# Mutations in a minibinder against a putative tRNA methyltransferase

The target was a putative bacterial tRNA (cytidine(34)-2'-O)-methyltransferase.

Target sequence: MNVVLLEPEIHWNTGNIGRTCLGLGATLHLVEPLGFSLDAKEVRRAGLDYWDKVDLKVHKSWTDLVLSVPNEQGLRFFSSDGLQDFWQAPYEPDCWLVFGKESVGLPAHIKEKFAAETYRIPHSDAIRSLNLSTAVGIVLYEAVRKQRARAGRLPSRA

Starting binder sequence: SYLDLGSPEGKEMYRRRRRLFRRDIYPARLRARGLDPAKDADPAELNRLFRAFFRRIRRALARREARRAQ

Predicted complex (target, then binder):
Amino acid sequence: MNVVLLEPEIHWNTGNIGRTCLGLGATLHLVEPLGFSLDAKEVRRAGLDYWDKVDLKVHKSWTDLVLSVPNEQGLRFFSSDGLQDFWQAPYEPDCWLVFGKESVGLPAHIKEKFAAETYRIPHSDAIRSLNLSTAVGIVLYEAVRKQRARAGRLPSRA
Amino acid sequence: SYLDLGSPEGKEMYRRRRRLFRRDIYPARLRARGLDPAKDADPAELNRLFRAFFRRIRRALARREARRAQ
């Protein structure tokens, strides 16, 4: 399972997401530019002692990220502008979960091209969006829940 | 079904997509052309482009629905 952060801006969120990815066995992908240095001190404070253990890939651009994806149809995008709620997304074991940057979310051209593969986490109108690390945690655990439920439904063979 | 525009789900999908297109997508297209969304927005162009955008979304969702049925 793969988590992609497009141009993340805040090292605290990325560090916390790294810990969540490590705890669930997911690979963390960062697409440059980053709003922070990957210097161990900055991100390590956010990820505590876990950061060095994170399976981390850094990509120079969205294009480079897409070239490393086995199948573009495995991409799932998360935005408050999503068509369907996030629990309706198909979460295959090799899925790629893509999140936008903290300030503005996903770029407009991605929201246009991938509008049918974009999902939202429901929330009240009291907020404009959830914190990035919170959104990733919610989606990752739903994905894992669905994958474990599927694995636990092995047919009985007489 | 969200493909049924007479349903509450279909009407909500239409409203969400139109809001997204008017707020984010159309202005970004204007800026990519070197235009100013505050000065150069054209309601007739917006409506035409939105209908094309919405048709593409509906086709994509219908294809996904067909794959689930297989």
């Amino acid at each position: 399972m793969n988590v992609v952060l497009l141009e993340p801006e805040i090292h605290w969120n990325t560090g916390n997401i790294g810990r969540t990815c490590l705890g669930l066995g997911a690979t963390l992908h960062l697409v440059e530019p980053l709003g922070f240095s990957l210097d161990a001190k900055e991100v390590r404070r956010a990820g505590l002692d876990y950061w060095d253990k994170v399976d981390l890939k850094v990509h120079k651009s969205w294009t480079d990220l897409v070239l490393s994806v086995p199948n573009e149809q495995g991409l799932r995008f998360f935005s408050s502008d999503g068509l369907q709620d996030f629990w309706q997304a198909p979460y295959e074991p090799d899925c790629w979960l893509v999140f936008g940057k903290e300030s503005v979310g996903l770029p407009a051209h991605i929201k246009e091209k991938f509008a049918a593969e974009t999902y939202r986490i429901p929330h009240s109108d009291a907020i404009r969006s959830l914190n990035l690390s919170t959104a990733v945690g919610i989606v990752l655990y739903e994905a894992v829940r669905k994958q474990r439920a599927r694995a636990g439904r092995l047919p009985s063979r007489a | 079904s969200y493909l049924d525009l007479g349903s509450p789900e279909g009407k909500e999908m239409y409203r969400r997509r139109r809001r997204l297109f008017r707020r984010d997508i159309y202005p970004a297209r204007l800026r990519a052309r070197g235009l100013d969304p505050a000065k150069d927005a054209d309601p007739a162009e917006l409506n035409r482009l939105f209908r094309a955008f919405f048709r593409r979304i509906r086709r994509a969702l219908a294809r996904r629905e067909a794959r689930r049925a297989q």

All structures and changes in binding described here came from computation, not experiment.

## R29→Y/I57→M

The binder mutations R29→Y/I57→M were predicted to weaken binding greatly, so the starting design remained the baseline. In that design, R29 on the binder's first helix formed a salt bridge with target E112, and I57 on its second helix rested against target A115. The variant could not be placed reliably on the target. Losing the charge pair was a plausible cause, although methionine may also have contributed.

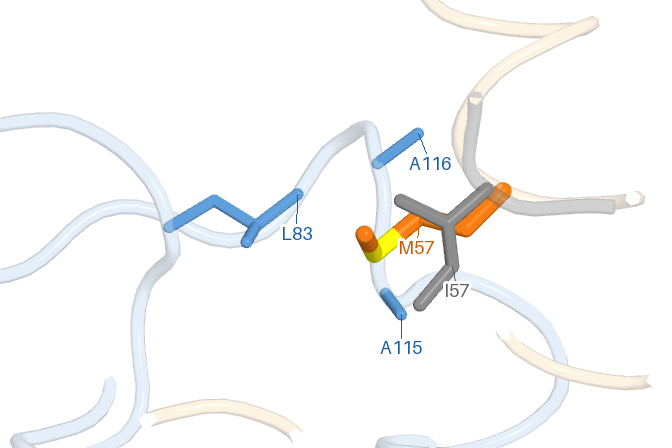
I57→M overlaid on the baseline pose, with the old side chain gray, the new one orange, and target L83, A115 and A116 blue. Each close-up shows one of several predicted models, with close polar atoms joined by dashes; some don't hold up in repeat predictions, and the text doesn't count them.

## D24→Q

Predicted affinity was much lower with D24→Q alone. D24, on the first helix, had formed a salt bridge with target K111 while lying near the like charge of target D81. Neutral glutamine left no dependable model of the complex, suggesting that the attraction to the lysine outweighed the repulsion from the aspartate.

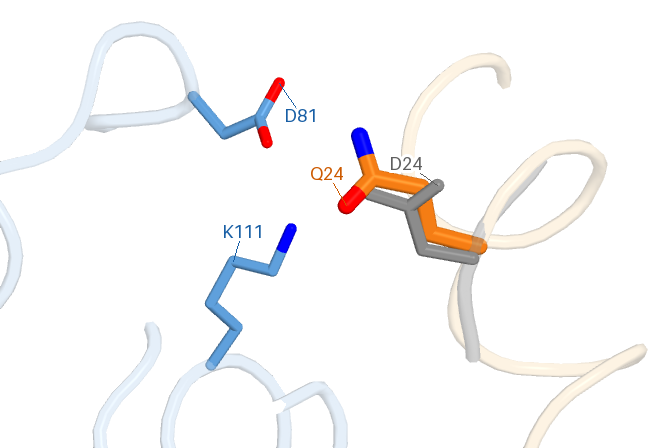
D24→Q overlaid on the baseline pose beside target D81 and K111.

## R17→I/I25→V/A28→S

The first-helix variant R17→I/I25→V/A28→S came out ahead in the prediction and became the baseline. I17 gave up arginine's hydrogen bond to the backbone of target D81 but still lay against target L83, a natural partner for a hydrophobic side chain. V25 kept the contact with target E112, and S28, like alanine, only grazed target A108.

Nearby, binder R16 shifted its packing from target R120 to L83 and hydrogen-bonded to the L83 backbone, while binder D24 settled against target K111. Binder L20 and F53 lost their respective contacts with target D81 and A115. A better fit around L83 may have helped, but no single mutation could be credited.

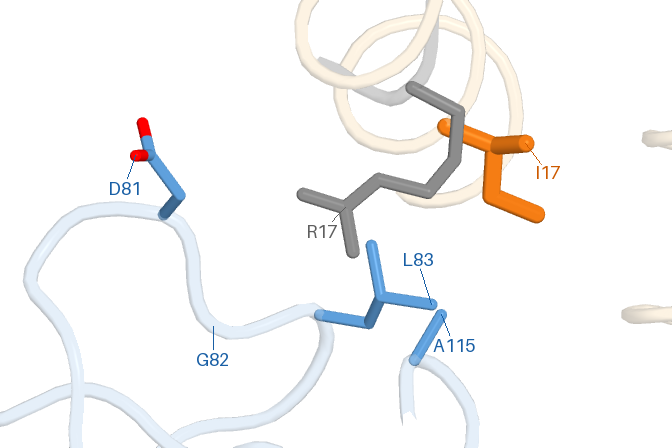
R17→I with target D81, G82, L83 and A115.

## R64→Q

The modelled interaction got stronger with R64→Q, which was carried forward. On the second helix, arginine had formed a salt bridge with target E117 and hydrogen bonds to target Q84, Y119 and the A116 backbone. Glutamine kept the bonds to Q84 and A116, lost that to Y119, exchanged the salt bridge for a hydrogen bond, and added packing against A116. The shorter, neutral side chain apparently fitted these loops better.

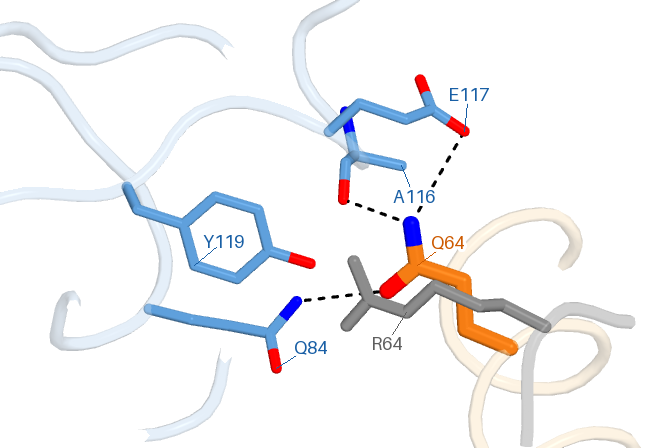
R64→Q with target Q84, A116, E117 and Y119.

## R29→I/R51→A

R29→I/R51→A fell far behind in the prediction and was discarded. Isoleucine could not reproduce the salt bridge from binder R29 to target E112, whereas R51, on the second helix, had no consistent partner on the target. No reliable binding arrangement emerged. R29 was the likelier cause, though an indirect effect of alanine could not be excluded.

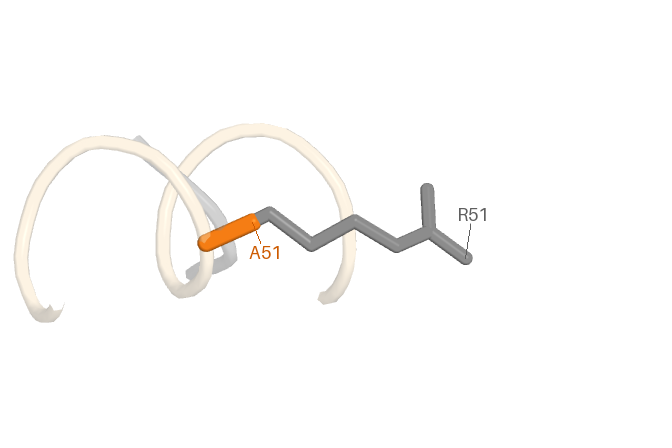
R51→A overlaid on the baseline pose, with no target residue near enough to draw.

## V25→D/F53→H

With V25→D/F53→H, the modelled interaction became much weaker, and the baseline stood. Binder V25 and F53 had pressed against target E112 from different helices. The new contacts could not be established, but aspartate would have brought a negative charge beside that glutamate, and histidine would have offered less hydrophobic surface than phenylalanine.

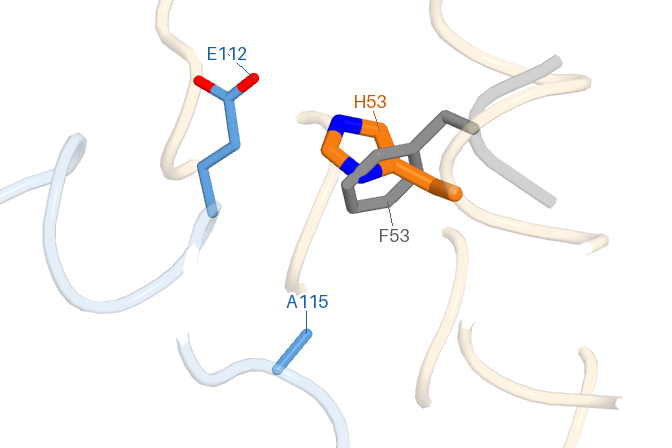
F53→H overlaid on the baseline pose beside target E112 and A115.

## D24→V/F53→Y/L61→E

D24→V/F53→Y/L61→E was predicted to weaken binding and was not retained. V24 leaned on target A108 instead of pairing with target K111. Y53 stayed against target E112 and added a hydrogen bond to its backbone. E61 only brushed target A116, where leucine had packed, and binder I57 lost its contact with target A115. These losses seemingly outweighed the new contacts, although the model showed that a complex could still form without the K111 salt bridge.

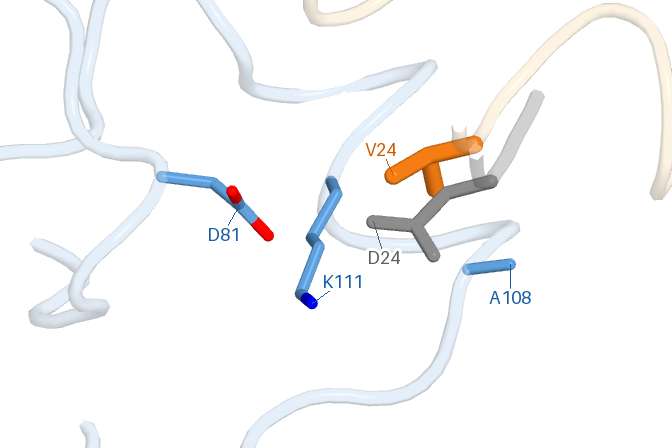
D24→V with target D81, A108 and K111.

## M13→L/R29→H/R68→H

Predicted affinity dropped sharply for M13→L/R29→H/R68→H, leaving the baseline unchanged. Binder M13 had touched target L83, R29 had paired with target E112, and R68 had hydrogen-bonded to target Q84, Y119 and the Q88 backbone. Histidine, shorter and mostly neutral, would replace either arginine poorly, but the variant's position was too uncertain to show which contacts failed.

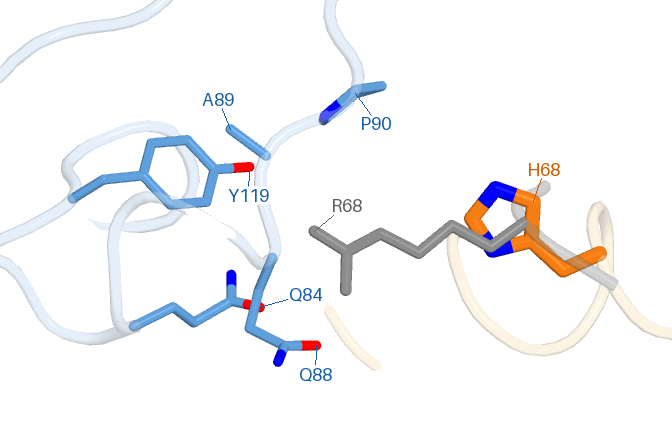
R68→H overlaid on the baseline pose near target Q84, Q88 and Y119.

## Y2→P/Q64→R

The variant Y2→P/Q64→R came out behind in the prediction and was set aside. In the binder's N-terminal loop, proline lost tyrosine's marginal contact with target Q84. R64 formed a salt bridge with target E117 and a hydrogen bond to target Y119, but surrendered glutamine's contacts with target Q84 and A116 and approached the positive target R76. This agreed with the earlier preference for glutamine, though proline's share was unknown.

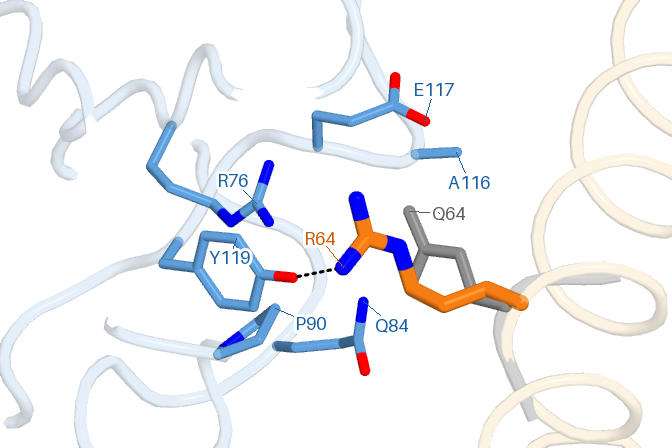
Q64→R with target R76, Q84, A116, E117 and Y119.

## F53→L/R56→Q/A60→L

A large loss of binding was predicted for the second-helix mutations F53→L/R56→Q/A60→L, and none was kept. Binder F53 had lain against target E112, R56 had hydrogen-bonded to that residue's backbone, and A60 had just reached target A116. No trustworthy complex was obtained. Shortening the side chains around E112 may have loosened the fit, or leucine may have crowded A116.

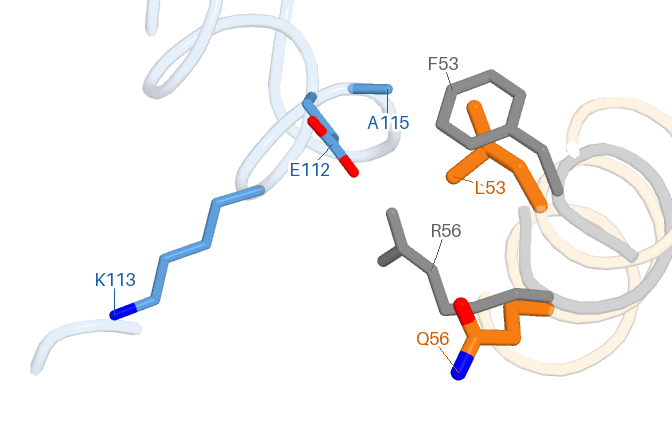
R56→Q and F53→L overlaid on the baseline pose beside target E112, K113 and A115.

## V25→R/A60→W

V25→R/A60→W made the modelled interaction far weaker and was rejected. Small binder side chains facing target E112 and A116 were both replaced by large ones, and the binder had no well-defined placement. Arginine could in principle pair with E112, but added bulk at either position may have prevented a close approach.

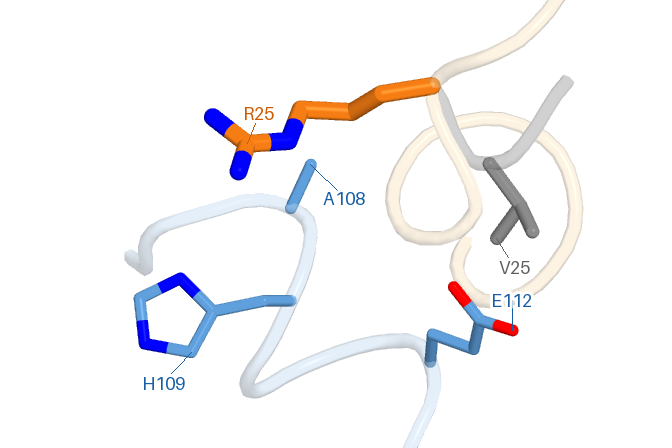
V25→R overlaid on the baseline pose beside target A108, H109 and E112.

## D24→L/R29→L/F53→L

The prediction put D24→L/R29→L/F53→L far behind the baseline, which was retained. The leucines removed the binder charges that had paired with target K111 and E112, along with the aromatic ring against E112. Their own contacts were unresolved, but hydrophobic side chains appeared to be poor substitutes for charge pairing on this target helix.

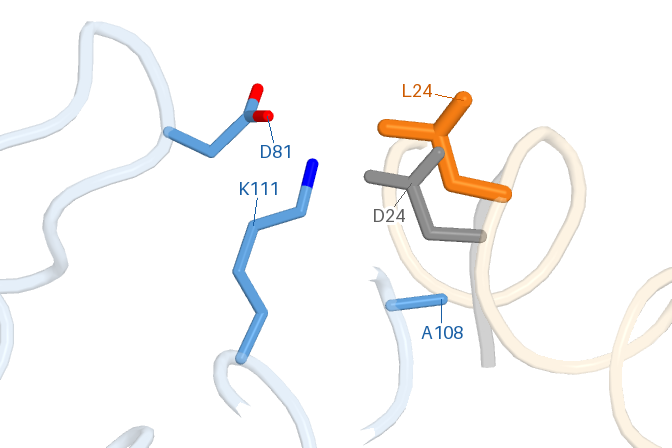
D24→L overlaid on the baseline pose beside target D81, A108 and K111.

## D24→N/V25→A/R68→Q

D24→N/V25→A/R68→Q gave much lower predicted affinity and was dropped. Asparagine preserved the size of binder D24 without the charge that attracted target K111. Alanine offered less surface to target E112, and glutamine had less reach toward target Q84, Q88 and Y119. Any of these could have mattered, and the model was too uncertain to distinguish them.

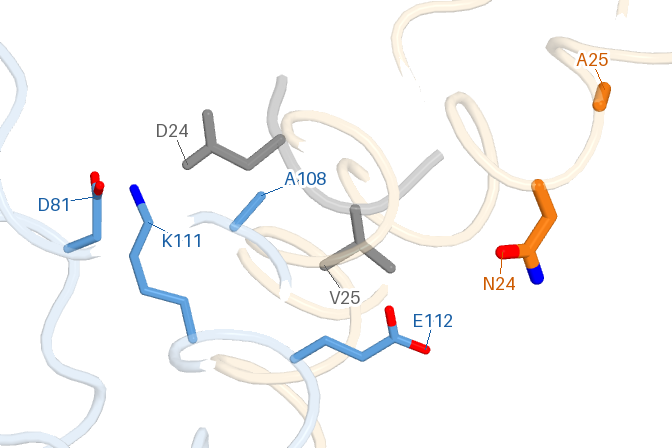
D24→N and V25→A overlaid on the baseline pose beside target D81, A108, K111 and E112.

## Y2→R/I57→W/L61→S

Binding was predicted to weaken greatly with Y2→R/I57→W/L61→S, so the baseline held. Binder Y2 had only skimmed target Q84, but I57 and L61 had covered target A115 and A116. The new contacts could not be trusted. Tryptophan may have been too bulky for this alanine patch, and serine too small and polar.

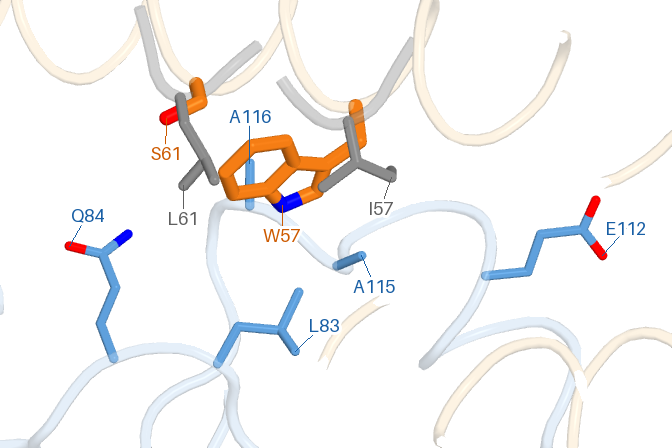
I57→W and L61→S with target L83, Q84, E112, A115 and A116.

## V25→I/F54→Y

Predicted affinity was higher with V25→I/F54→Y, which became the baseline. The restored binder I25 lay against target E112, as valine had, and neither aromatic residue at binder position 54 made lasting contact with the target. Isoleucine's extra carbon or an indirect effect of tyrosine may have helped, but the contacts did not explain the gain.

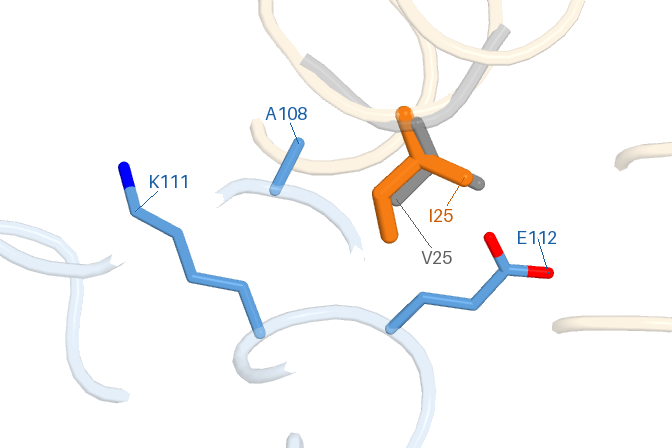
V25→I with target A108, K111 and E112.

## R16→W

The modelled interaction got weaker with R16→W, and arginine was kept. Binder R16 had packed against target L83 and hydrogen-bonded to its backbone, despite the nearby positive charge of target R120. Tryptophan lay against target D81 and R120 instead. Relieving the repulsion apparently did not compensate for losing the hold on L83.

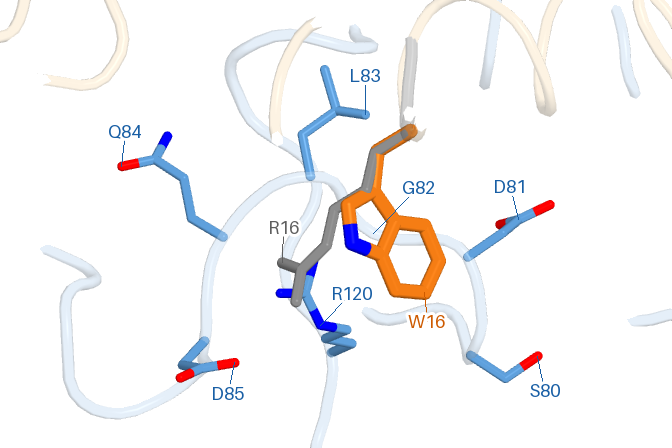
R16→W with target residues S80 to D85 and R120.

## I57→L/Q64→R

I57→L/Q64→R came out behind in the prediction and was not adopted. L57 kept the contact with target A115 and also reached target L83 and A116. R64 paired with target E117, but lost glutamine's hydrogen bonds to target Q84 and the A116 backbone, and again neared target R76.

Elsewhere, binder R23 gained a salt bridge with target D81 while approaching the like charge of target K111. Binder R16 and R56 lost their hydrogen bonds to the backbones of target L83 and E112. The broader packing seemed insufficient to offset these losses, although the mutations' effects could not be separated.

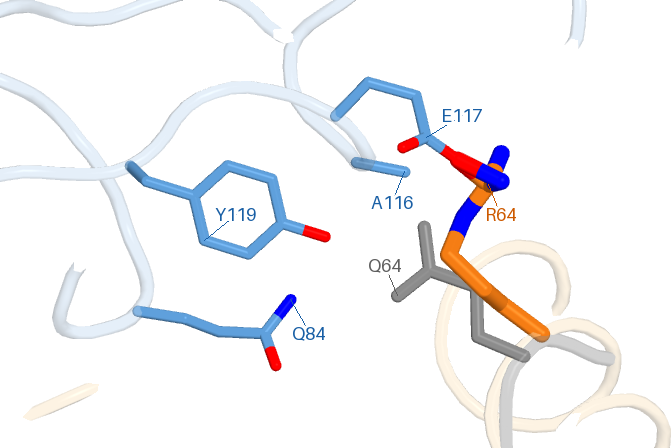
Q64→R with target Q84, A116, E117 and Y119.

## The final design and the target's preferences

The best design carried R17→I/A28→S/F54→Y/R64→Q, with position 25 returned to isoleucine. It came out far ahead of the starting design in the prediction, and its interface was modelled with confidence.

Final binder sequence: SYLDLGSPEGKEMYRRIRRLFRRDIYPSRLRARGLDPAKDADPAELNRLFRAFYRRIRRALARQEARRAQ

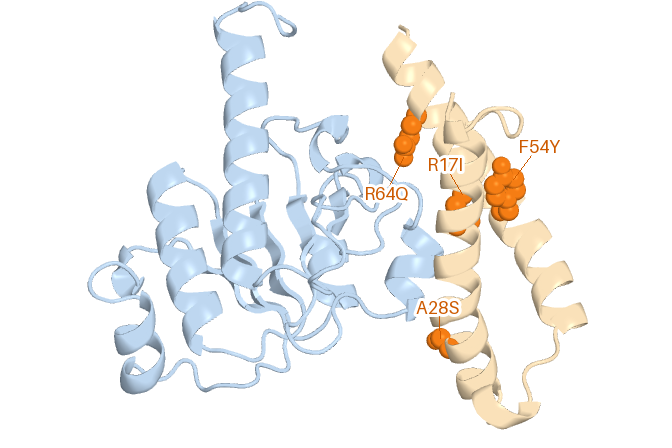
The final complex, with the target pale blue, the binder pale orange, and side chains that differ from the start as orange spheres.

At the target helix bearing K111 and E112, the predictions favored complementary charges surrounded by hydrophobic packing. Binder D24 paired with K111, supported by L20, while binder R29 paired with E112, supported by I25, F53 and a backbone hydrogen bond from R56. Every variant replacing D24, R29 or F53 fell behind, although only D24 was mutated alone.

Along the target's loops, the predictions favored moderately sized hydrophobic side chains together with hydrogen bonds to exposed backbone. Binder M13 and I17 covered target L83, and binder I57 and L61 covered target A115 and A116. Binder R16 and R68 reached the backbones of target L83 and Q88. The clearest single gain was glutamine at binder position 64, which bonded to target Q84 and the A116 backbone.

The predictions argued against neutralizing binder positions 24 or 29, placing tryptophan at 16, or restoring arginine at 64. Less certainly, because these mutations came in combinations, they disfavored charge at 25, large side chains at 57 or 60, and polar residues at 61.